The target is an FeS cluster biogenesis domain-containing protein from Vagococcus vulneris, or possibly one domain of it, and the starting design is a helical minibinder of 84 residues.

Target sequence: MIRMRLTISDDVLKVVPELKKGFVLTLNDGSNDFSSAQGCCMIGERCLLIPTDSLIEPFNIVVNSNVSKVWISKYDTMFINGNMTLDINPTAKTIMLRNDGGIIDSNVTVYKETATKVN

Starting design: DDDDEEFRDWVREHKEYIEEIIDELLESGLASERDEKEVEELRELLREILNDDSLSPEYVKREMRRILRILFRIRRRIRRRRRQ

Predicted starting complex, target first:
Amino acid sequence: MIRMRLTISDDVLKVVPELKKGFVLTLNDGSNDFSSAQGCCMIGERCLLIPTDSLIEPFNIVVNSNVSKVWISKYDTMFINGNMTLDINPTAKTIMLRNDGGIIDSNVTVYKETATKVN
Amino acid sequence: DDDDEEFRDWVREHKEYIEEIIDELLESGLASERDEKEVEELRELLREILNDDSLSPEYVKREMRRILRILFRIRRRIRRRRRQ
């Protein structure tokens, strides 16, 4: 279906061990209910990891990975693709997403559920 | 070649997806007149982009991404109104 693979480094798993159970890879651009941003700057993408052990609609497309189940949505396939890696930028100490074309996002955000959610 | 075929497949698949979102928004019954006008303008922009053979694949992809992102913001705005 979608030609994608994600390789997750041990260094990322040390920093965010929750990813071992599974996660969503998506955009932090206001396109989903988990986003903290509206995507006002179009230079580069802002990506978001959402730790989860179960399917969350609309993230129903599976990406092959070396560690855990990774899901994306149809929307996400428009922006992120290819043979990808998640690794730690050794200088900035940020999570970095890359593919064969270069850096997709040099500062990937991990979703943190707040103590208070309003309907 | 393979790159051209991949681009055409990408466009076909994502054009279909964008049109599904457009139809969803126009058929919702909850879009304001302003929302519907914005959606119709985006539909027209998509048609213009895909009918202009002089545009590079990179430009076409960038514009389609922009259209979809705007449509999703409109959708989120409409859905928030439903929850109130």
């Amino acid at each position: 279906m979608i030609r994608m693979r994600l390789t997750i480094s041990d260094d990322v798993l040390k920093v965010v061990p929750e990813l071992k159970k599974g996660f969503v890879l998506t955009l932090n651009d206001g396109s989903n209910d988990f986003s903290s941003a509206q995507g006002c700057c179009m230079i580069g993408e802002r990506c978001l990891l959402i730790p989860t052990d179960s399917l969350i609609e609309p993230f129903n497309i599976v990406v092959n990975s070396n560690v855990s189940k990774v899901w994306i949505s149809k929307y996400d396939t428009m922006f992120i693709n290819g043979n990808m890696t998640l690794d730690i930028n050794p200088t900035a100490k940020t999570i970095m997403l890359r593919n064969d074309g270069g850096i997709i996002d040099s500062n990937v955000t991990v979703y943190k559920e707040t103590a208070t959610k309003v309907n | 070649d393979d790159d051209d075929e991949e681009f055409r497949d990408w466009v076909r698949e994502h054009k279909e997806y964008i049109e599904e979102i457009i139809d969803e928004l126009l058929e919702s019954g909850l879009a304001s007149e302003r929302d519907e006008k914005e959606v119709e303008e985006l539909r027209e922009l998509l048609r213009e982009i895909l009918n202009d053979d002089s545009l590079s694949p990179e430009y076409v992809k960038r514009e389609m991404r922009r259209i979809l992102r705007i449509l999703f913001r409109i959708r989120r705005r409409i859905r928030r109104r439903r929850r109130q």

The structures here are models, so every effect on binding is a prediction rather than a measurement.

The binder meets the target with helices 1 and 3. From helix 1, Trp10, His14 and Ile18 gather around the target's Met78, His14 hydrogen-bonds to target Thr77, and Tyr17 lies against target Lys74 and Tyr75. From helix 3, Arg65, Leu68, Arg69 and Phe72 together cover the target's Tyr75, Met78 and Phe79. Arg69 also forms salt bridges with target Asp29 and Glu45, while Arg76 reaches the target loop running from Gly30 to Asp33.

Each mutant is compared with the template, the best design up to that point. Changes always refer to the binder.

## Mutant 1

With E6K, Y17F, R69Q and R83L, the design is predicted to bind far worse. No reliable pose emerges. Binder Glu6 and Arg83 have no stable contacts to lose, and Phe17 keeps an aromatic ring, but neutral Gln69 cannot form salt bridges with target Asp29 and Glu45. That lost charge is a plausible cause, though it is not tested alone here.

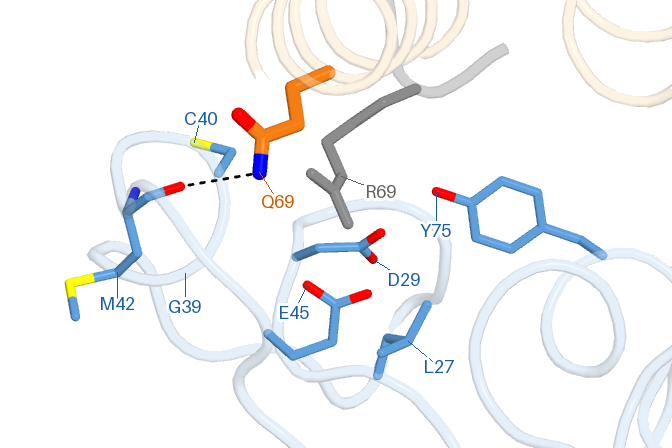
R69Q near target Asp29, Glu45 and Tyr75, with the old side chain gray, the new one orange and target residues blue. The close-ups each come from a single predicted structure, whose polar contacts are dashed; the description keeps to bonds found in a majority of the models.

## Mutant 2

L68F is expected to give a much weaker binder. In the template, Leu68 on helix 3 fits against the target's Tyr75 and Met78; with phenylalanine, the model cannot place the binder with confidence. Both side chains are hydrophobic, which suggests the trouble is the size and rigidity of the ring.

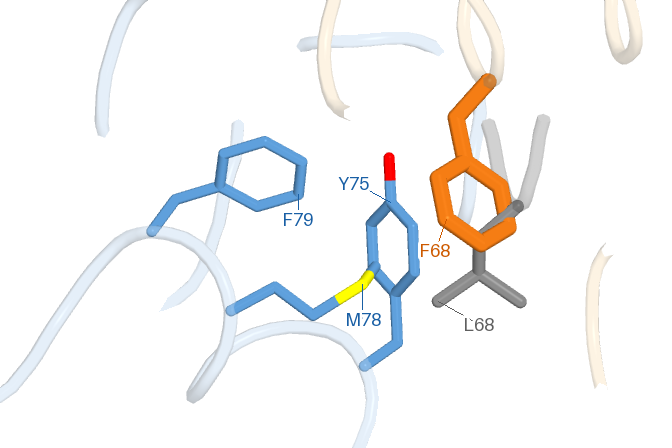
L68F beside target Tyr75, Met78 and Phe79.

## Mutant 3

H14K is predicted to be harmless, with no clear gain. Lysine at this helix 1 position still touches target Met78 but lacks the histidine's hydrogen bond to target Thr77. That bond appears dispensable, and the template keeps His14.

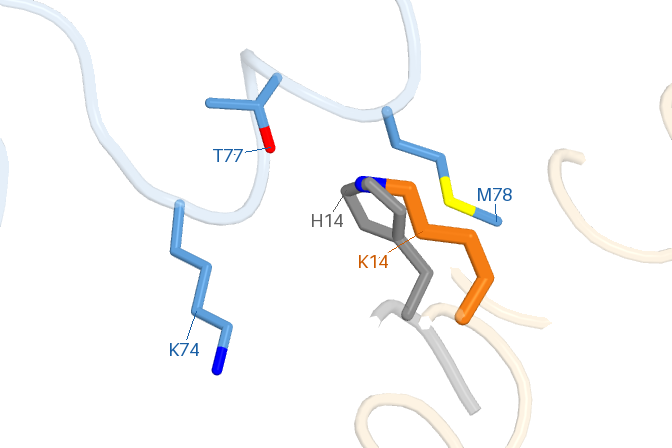
H14K with target Lys74, Thr77 and Met78.

## Mutant 4

R76H comes out far behind in the prediction. The binder's Arg76 hydrogen-bonds to the backbone of target Gly30 and Asn32 and pairs with target Asp33, whereas histidine only grazes Gly30. The ring seems poorly placed to satisfy this loop's polar groups.

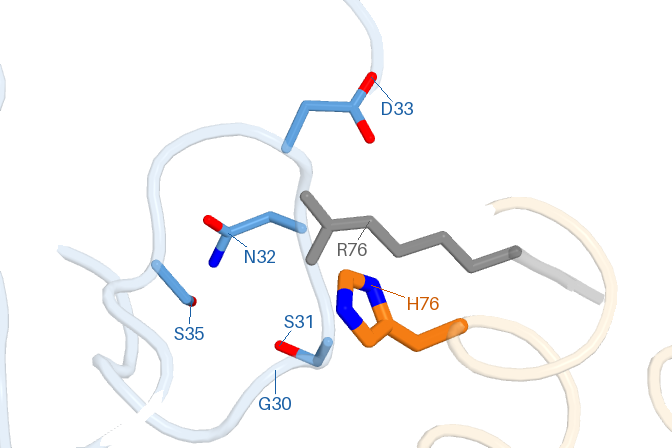
R76H by the target loop from Gly30 to Asp33.

## Mutant 5

R76F is predicted to be very harmful. Phenylalanine rests against target Ser31 and Asn32, but its side chain can supply neither the arginine's hydrogen bonds nor its salt bridge. Nonpolar contact is apparently a poor substitute for hydrogen bonding to this loop.

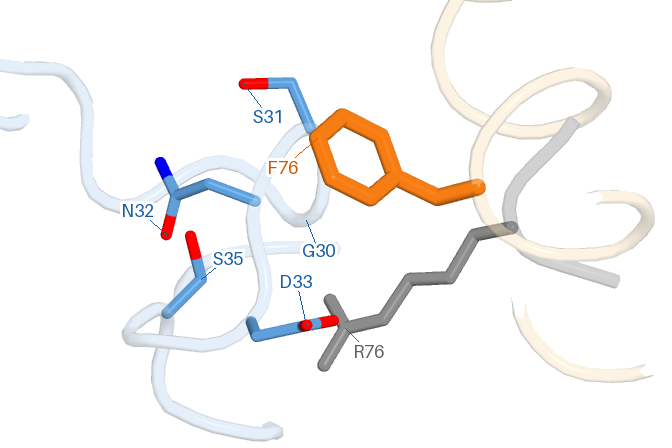
R76F with target Gly30, Ser31, Asn32 and Asp33.

## Mutant 6

The L68W mutant is expected to be a far weaker binder. Tryptophan touches target Tyr75 and Met78, as leucine does, but the pose shifts. Binder Trp10 and Arg75 gain hydrogen bonds to the backbone of target Met78 and Ser31, respectively, and binder His14 reaches target Phe79. In exchange, binder Arg65 loses its bond to the Met78 backbone and Arg69 lets go of target Asp29 and Glu45. The large ring probably pushes helix 3 out of place.

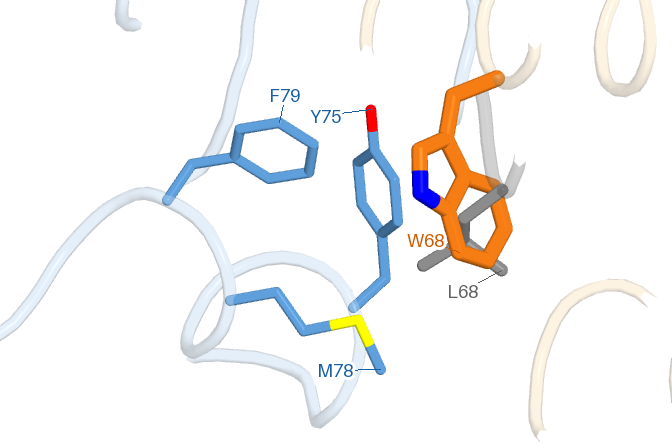
L68W next to target Tyr75, Met78 and Phe79.

## Mutant 7

Combining W10F, Y17N, M64F and R69K gives a design predicted to bind much worse. It adopts a different pose. Binder Phe10 now touches target Ile2 and Thr77 as well as Met78, Asn17 meets Met78 instead of Lys74 and Tyr75, and Phe64 only brushes Met78, as methionine did. Binder Lys69 hydrogen-bonds to the backbone of target Ile103 in place of the old salt bridges. With the whole binder moved, no single change can be blamed.

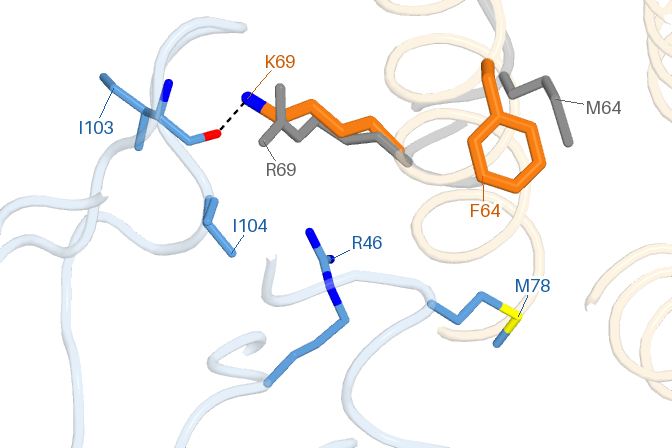
R69K and M64F near target Arg46, Met78, Ile103 and Ile104, with the old binder laid onto the new pose.

## Mutant 8

R69Y alone falls far behind in the prediction. The model finds no dependable pose. Tyrosine could in principle cover target Phe79 as the arginine does, but it brings no positive charge to target Asp29 and Glu45. This isolates position 69 as important, most likely through its charge.

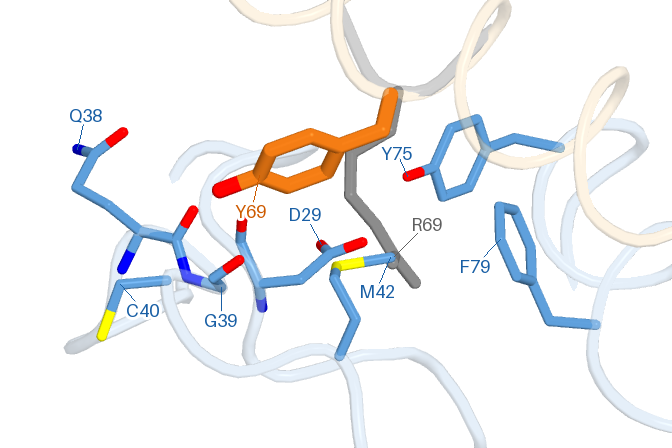
R69Y near target Asp29, Tyr75 and Phe79, with the mutant laid onto the template's pose.

## Mutant 9

E13Q, R69F, F72R and R73K together are predicted to be severely harmful. The binder's placement becomes uncertain. Its Glu13 and Arg73 make only marginal contacts in the template, so suspicion falls on the other changes: Phe69 removes the charge facing target Asp29 and Glu45, and Arg72 replaces the ring lying on target Ser31 and Tyr75 with a charged group.

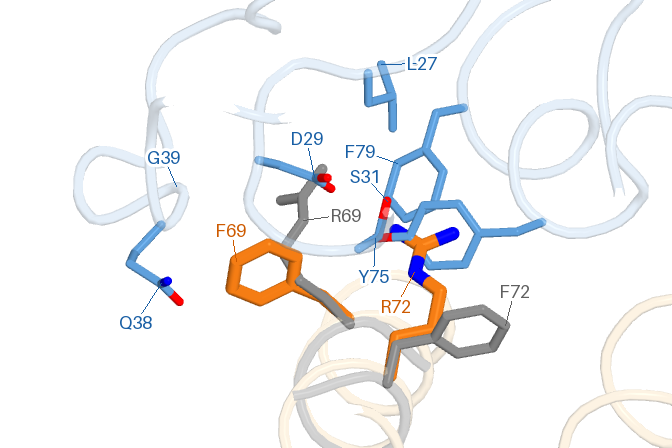
R69F and F72R near target Asp29, Ser31, Tyr75 and Phe79, with the mutant laid onto the template's pose.

## Mutant 10

H14S is predicted to bind better. Serine keeps the contact with target Met78 and, like lysine, gives up the bond to target Thr77. The gains lie elsewhere: binder Asp9 hydrogen-bonds to the backbone of target Met1, and binder Trp10 touches target Ile2 and bonds to the Met78 backbone. Binder Arg76 loses its salt bridge with target Asp33. A small residue may let helix 1 settle closer than histidine or lysine allows. H14S is carried into the new template.

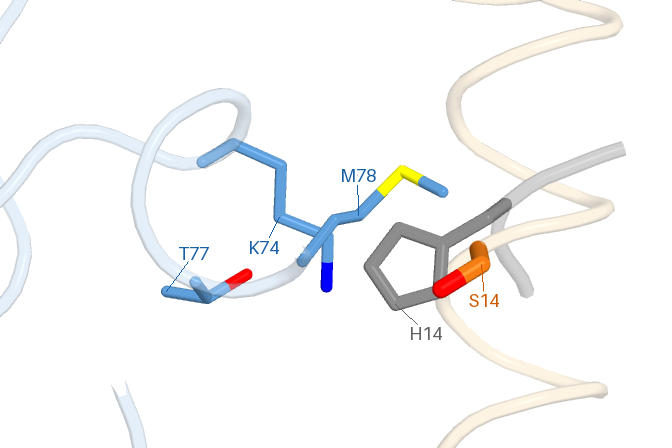
H14S beside target Lys74, Thr77 and Met78.

## Mutant 11

Adding E6Q, E13A, Y17K and R76F is expected to make a much weaker binder. No convincing pose is found. In the new template, Glu13 bonds to the backbone of target Met1 and Ile2 and pairs with target Lys74, which alanine cannot do. Binder Lys17 would put like charge near Lys74, and R76F was already harmful alone in the starting design. Any of these could contribute; binder Glu6 has no lasting contact.

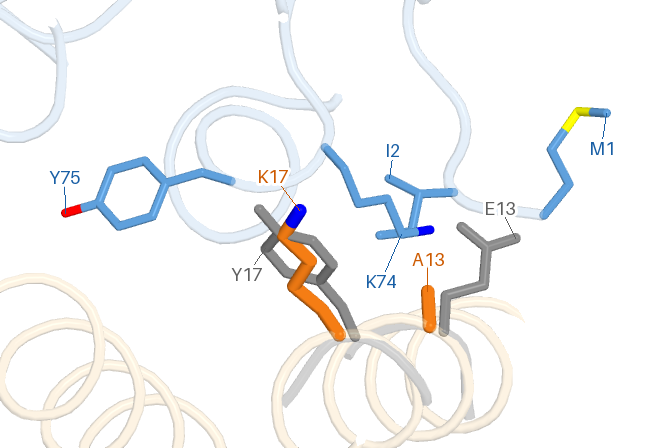
E13A and Y17K near target Met1, Ile2, Lys74 and Tyr75, with the mutant laid onto the template's pose.

## Mutant 12

R80K comes out level in the prediction. Neither side chain at this late helix 3 position holds a contact with the target. The bond from binder Asp9 to target Met1 disappears at no evident cost, suggesting it contributes little. The template stays.

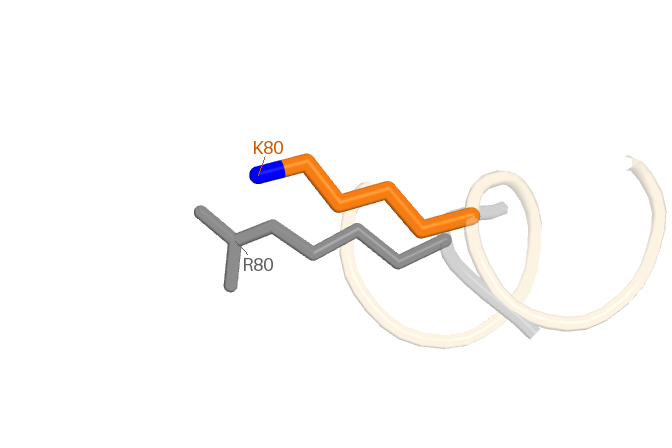
R80K, with no target residue close enough to be drawn.

## Mutant 13

The set D9G, W10E, R65K and F72L is predicted to bind far worse. The model cannot settle on a pose. Binder Gly9 removes the side chain that meets target Met1 and may loosen helix 1, while Glu10 puts a charge where tryptophan covered target Ile2 and Met78. Binder Lys65 alters a contact with target Met78 and Phe79, and Leu72 one with Ser31 and Tyr75. Losing the tryptophan is the most drastic step chemically, but its share is unknown.

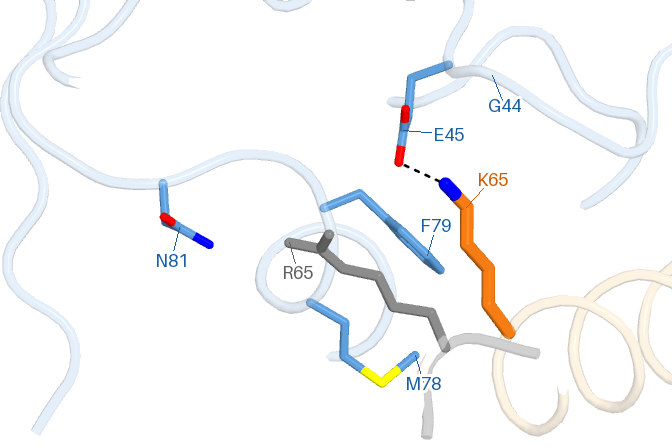
R65K near target Glu45, Met78, Phe79 and Asn81.

## Mutant 14

With Y17L, R69K, F72M and R76N, the design is expected to be a stronger binder. Each new residue keeps its predecessor's role: Leu17 lies against target Lys74 and Tyr75, Met72 against target Ser31 and Tyr75, and Asn76 bonds to the target's Gly30 backbone. Binder Lys69 still covers target Phe79 and pairs with both Asp29 and Glu45, where the template's arginine holds only Glu45.

Elsewhere, binder Leu68 reaches target Phe79 and binder Arg75 bonds to the target's Ser31 backbone, while Trp10 leaves target Ile2 and Glu13 leaves target Met1. Slimmer side chains may seat helix 3 better, but the credit belongs to the group. All four changes enter the template.

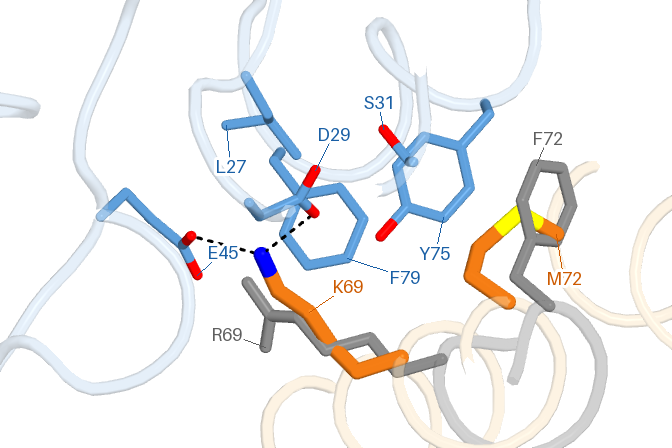
R69K and F72M with target Asp29, Ser31, Glu45, Tyr75 and Phe79.

## Mutant 15

M64L is predicted to leave binding about the same. Neither methionine nor leucine at this helix 3 position keeps contact with the target, and the swap preserves hydrophobic character. The template retains Met64.

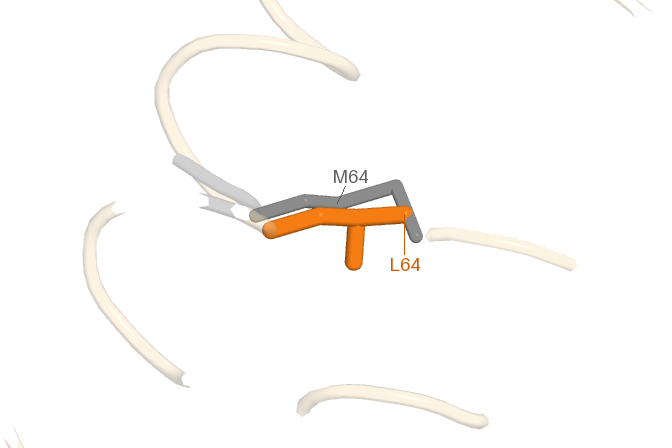
M64L, with no target residue near enough to show.

## Mutant 16

E13R comes out behind in the prediction. The binder's Glu13 touches target Ile2 and forms a salt bridge with target Lys74. Arginine keeps the Ile2 contact, reaches Met78 and hydrogen-bonds to Thr77, but loses Lys74. The new contacts apparently do not repay the loss of complementary charge.

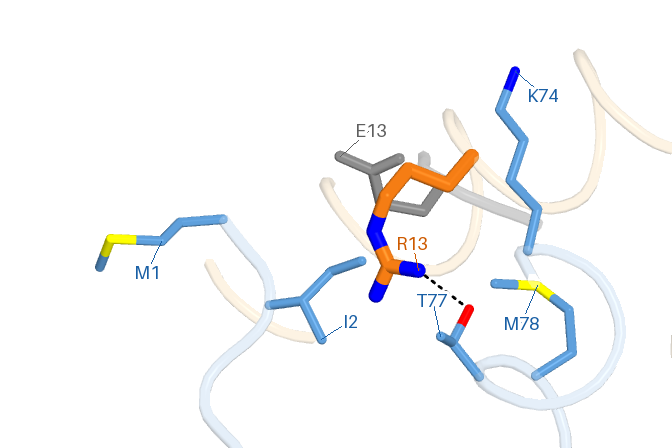
E13R among target Ile2, Lys74, Thr77 and Met78.

## Mutant 17

R65K, now on its own, is predicted to be harmless. Lysine stays against target Phe79 but drops the arginine's hydrogen bond to the target's Met78 backbone. That bond seems optional, and this change is unlikely to explain mutant 13 by itself. With no gain, the template keeps Arg65.

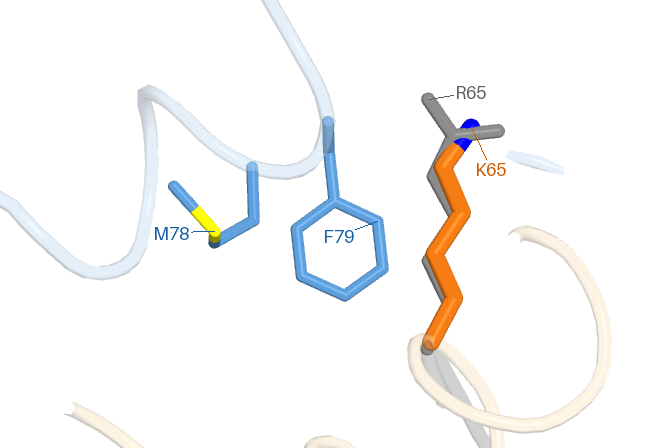
R65K beside target Met78 and Phe79.

## Mutant 18

R65E, L68M, M72R and R75Q yield a design predicted to bind much worse. Binder Glu65 loses the bond to the target's Met78 backbone and brings negative charge close to target Glu45. Binder Met68 preserves leucine's contacts, but Arg72 keeps only target Tyr75 and Gln75 no longer holds target Ser31. Binder Lys69 also loses target Asp29, and Leu17 loses target Tyr75.

New contacts from binder Ser14 to target Met78 and binder Glu20 to target Lys74 do not compensate. Charge repulsion and a looser hold on the loop are likely contributors, though neither is isolated.

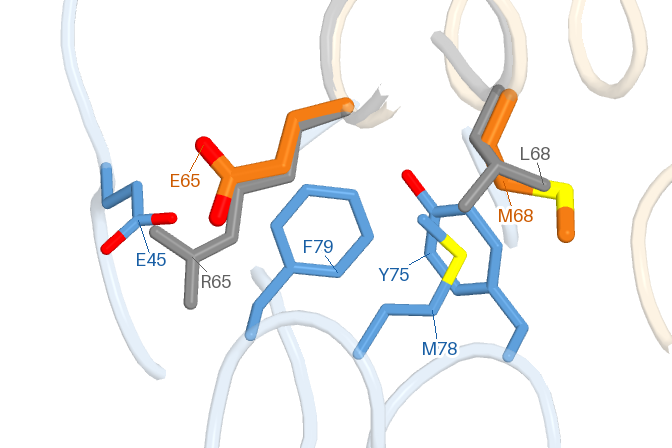
L68M and R65E with target Glu45, Tyr75, Met78 and Phe79.

## Mutant 19

The mutant carrying E13S, K37A, L46H and K69R is expected to be a weaker binder. Positions 37 and 46, on binder helix 2, make no stable target contact before or after. Binder Ser13 touches target Met78 but gives up Ile2 and the salt bridge with Lys74, and Arg69 keeps target Glu45 and Phe79 but not Asp29. Binder Leu68 also slips off target Phe79, and Arg75 off target Ser31. The lost charge pairs offer a reasonable explanation, without showing which matters more.

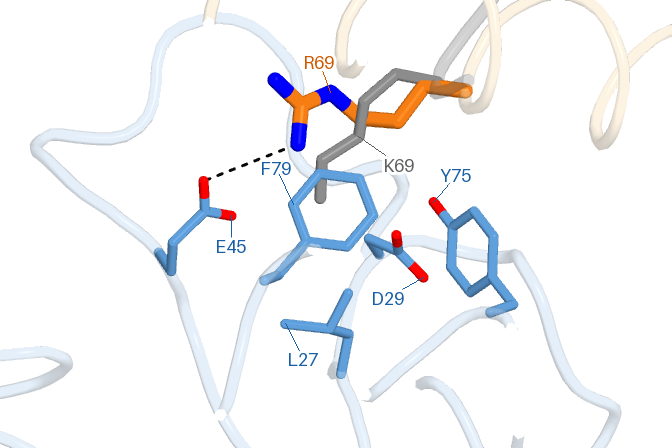
K69R near target Asp29, Glu45, Tyr75 and Phe79.

## The final design and what the target favors

The best design is mutant 14, which carries H14S, Y17L, R69K, F72M and R76N. It is predicted to bind far better than the starting design, and its interface is modeled with confidence.

Final design: DDDDEEFRDWVRESKELIEEIIDELLESGLASERDEKEVEELRELLREILNDDSLSPEYVKREMRRILKILMRIRNRIRRRRRQ

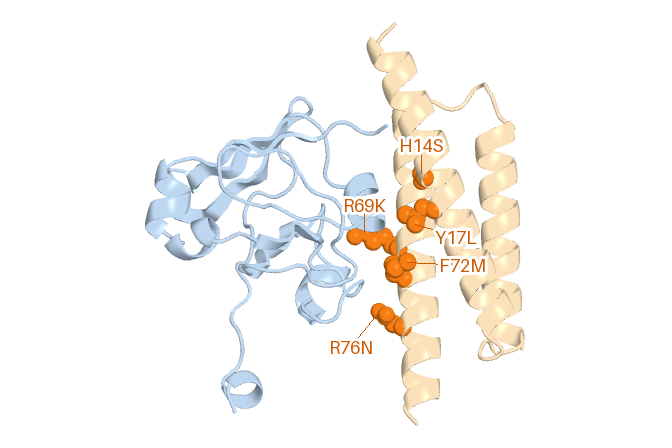
The whole final complex, with the target pale blue, the binder pale orange and side chains that differ from the start shown as orange spheres.

The predictions favor a close hydrophobic fit over the target's Tyr75, Met78 and Phe79, supplied by binder Trp10, Leu17, Leu68 and Met72. Position 68 suits leucine and does poorly with aromatic rings, and small serine is preferred at position 14.

Around this patch, the models favor complementary charges. Binder position 69 wants a positive side chain facing target Asp29 and Glu45, with lysine reaching both in the final design. Position 13 wants glutamate opposite target Lys74, and position 65 accepts arginine or lysine against target Phe79. At the target's Gly30 and Ser31, the favored partners are hydrogen-bond donors to the backbone, here binder Asn76 and Arg75.

The predictions argue against aromatic rings at binder positions 68, 69 and 76, and against arginine at 13. Less certainly, because they appear only in combinations, they also discourage glutamate at 10 or 65 and arginine at 72.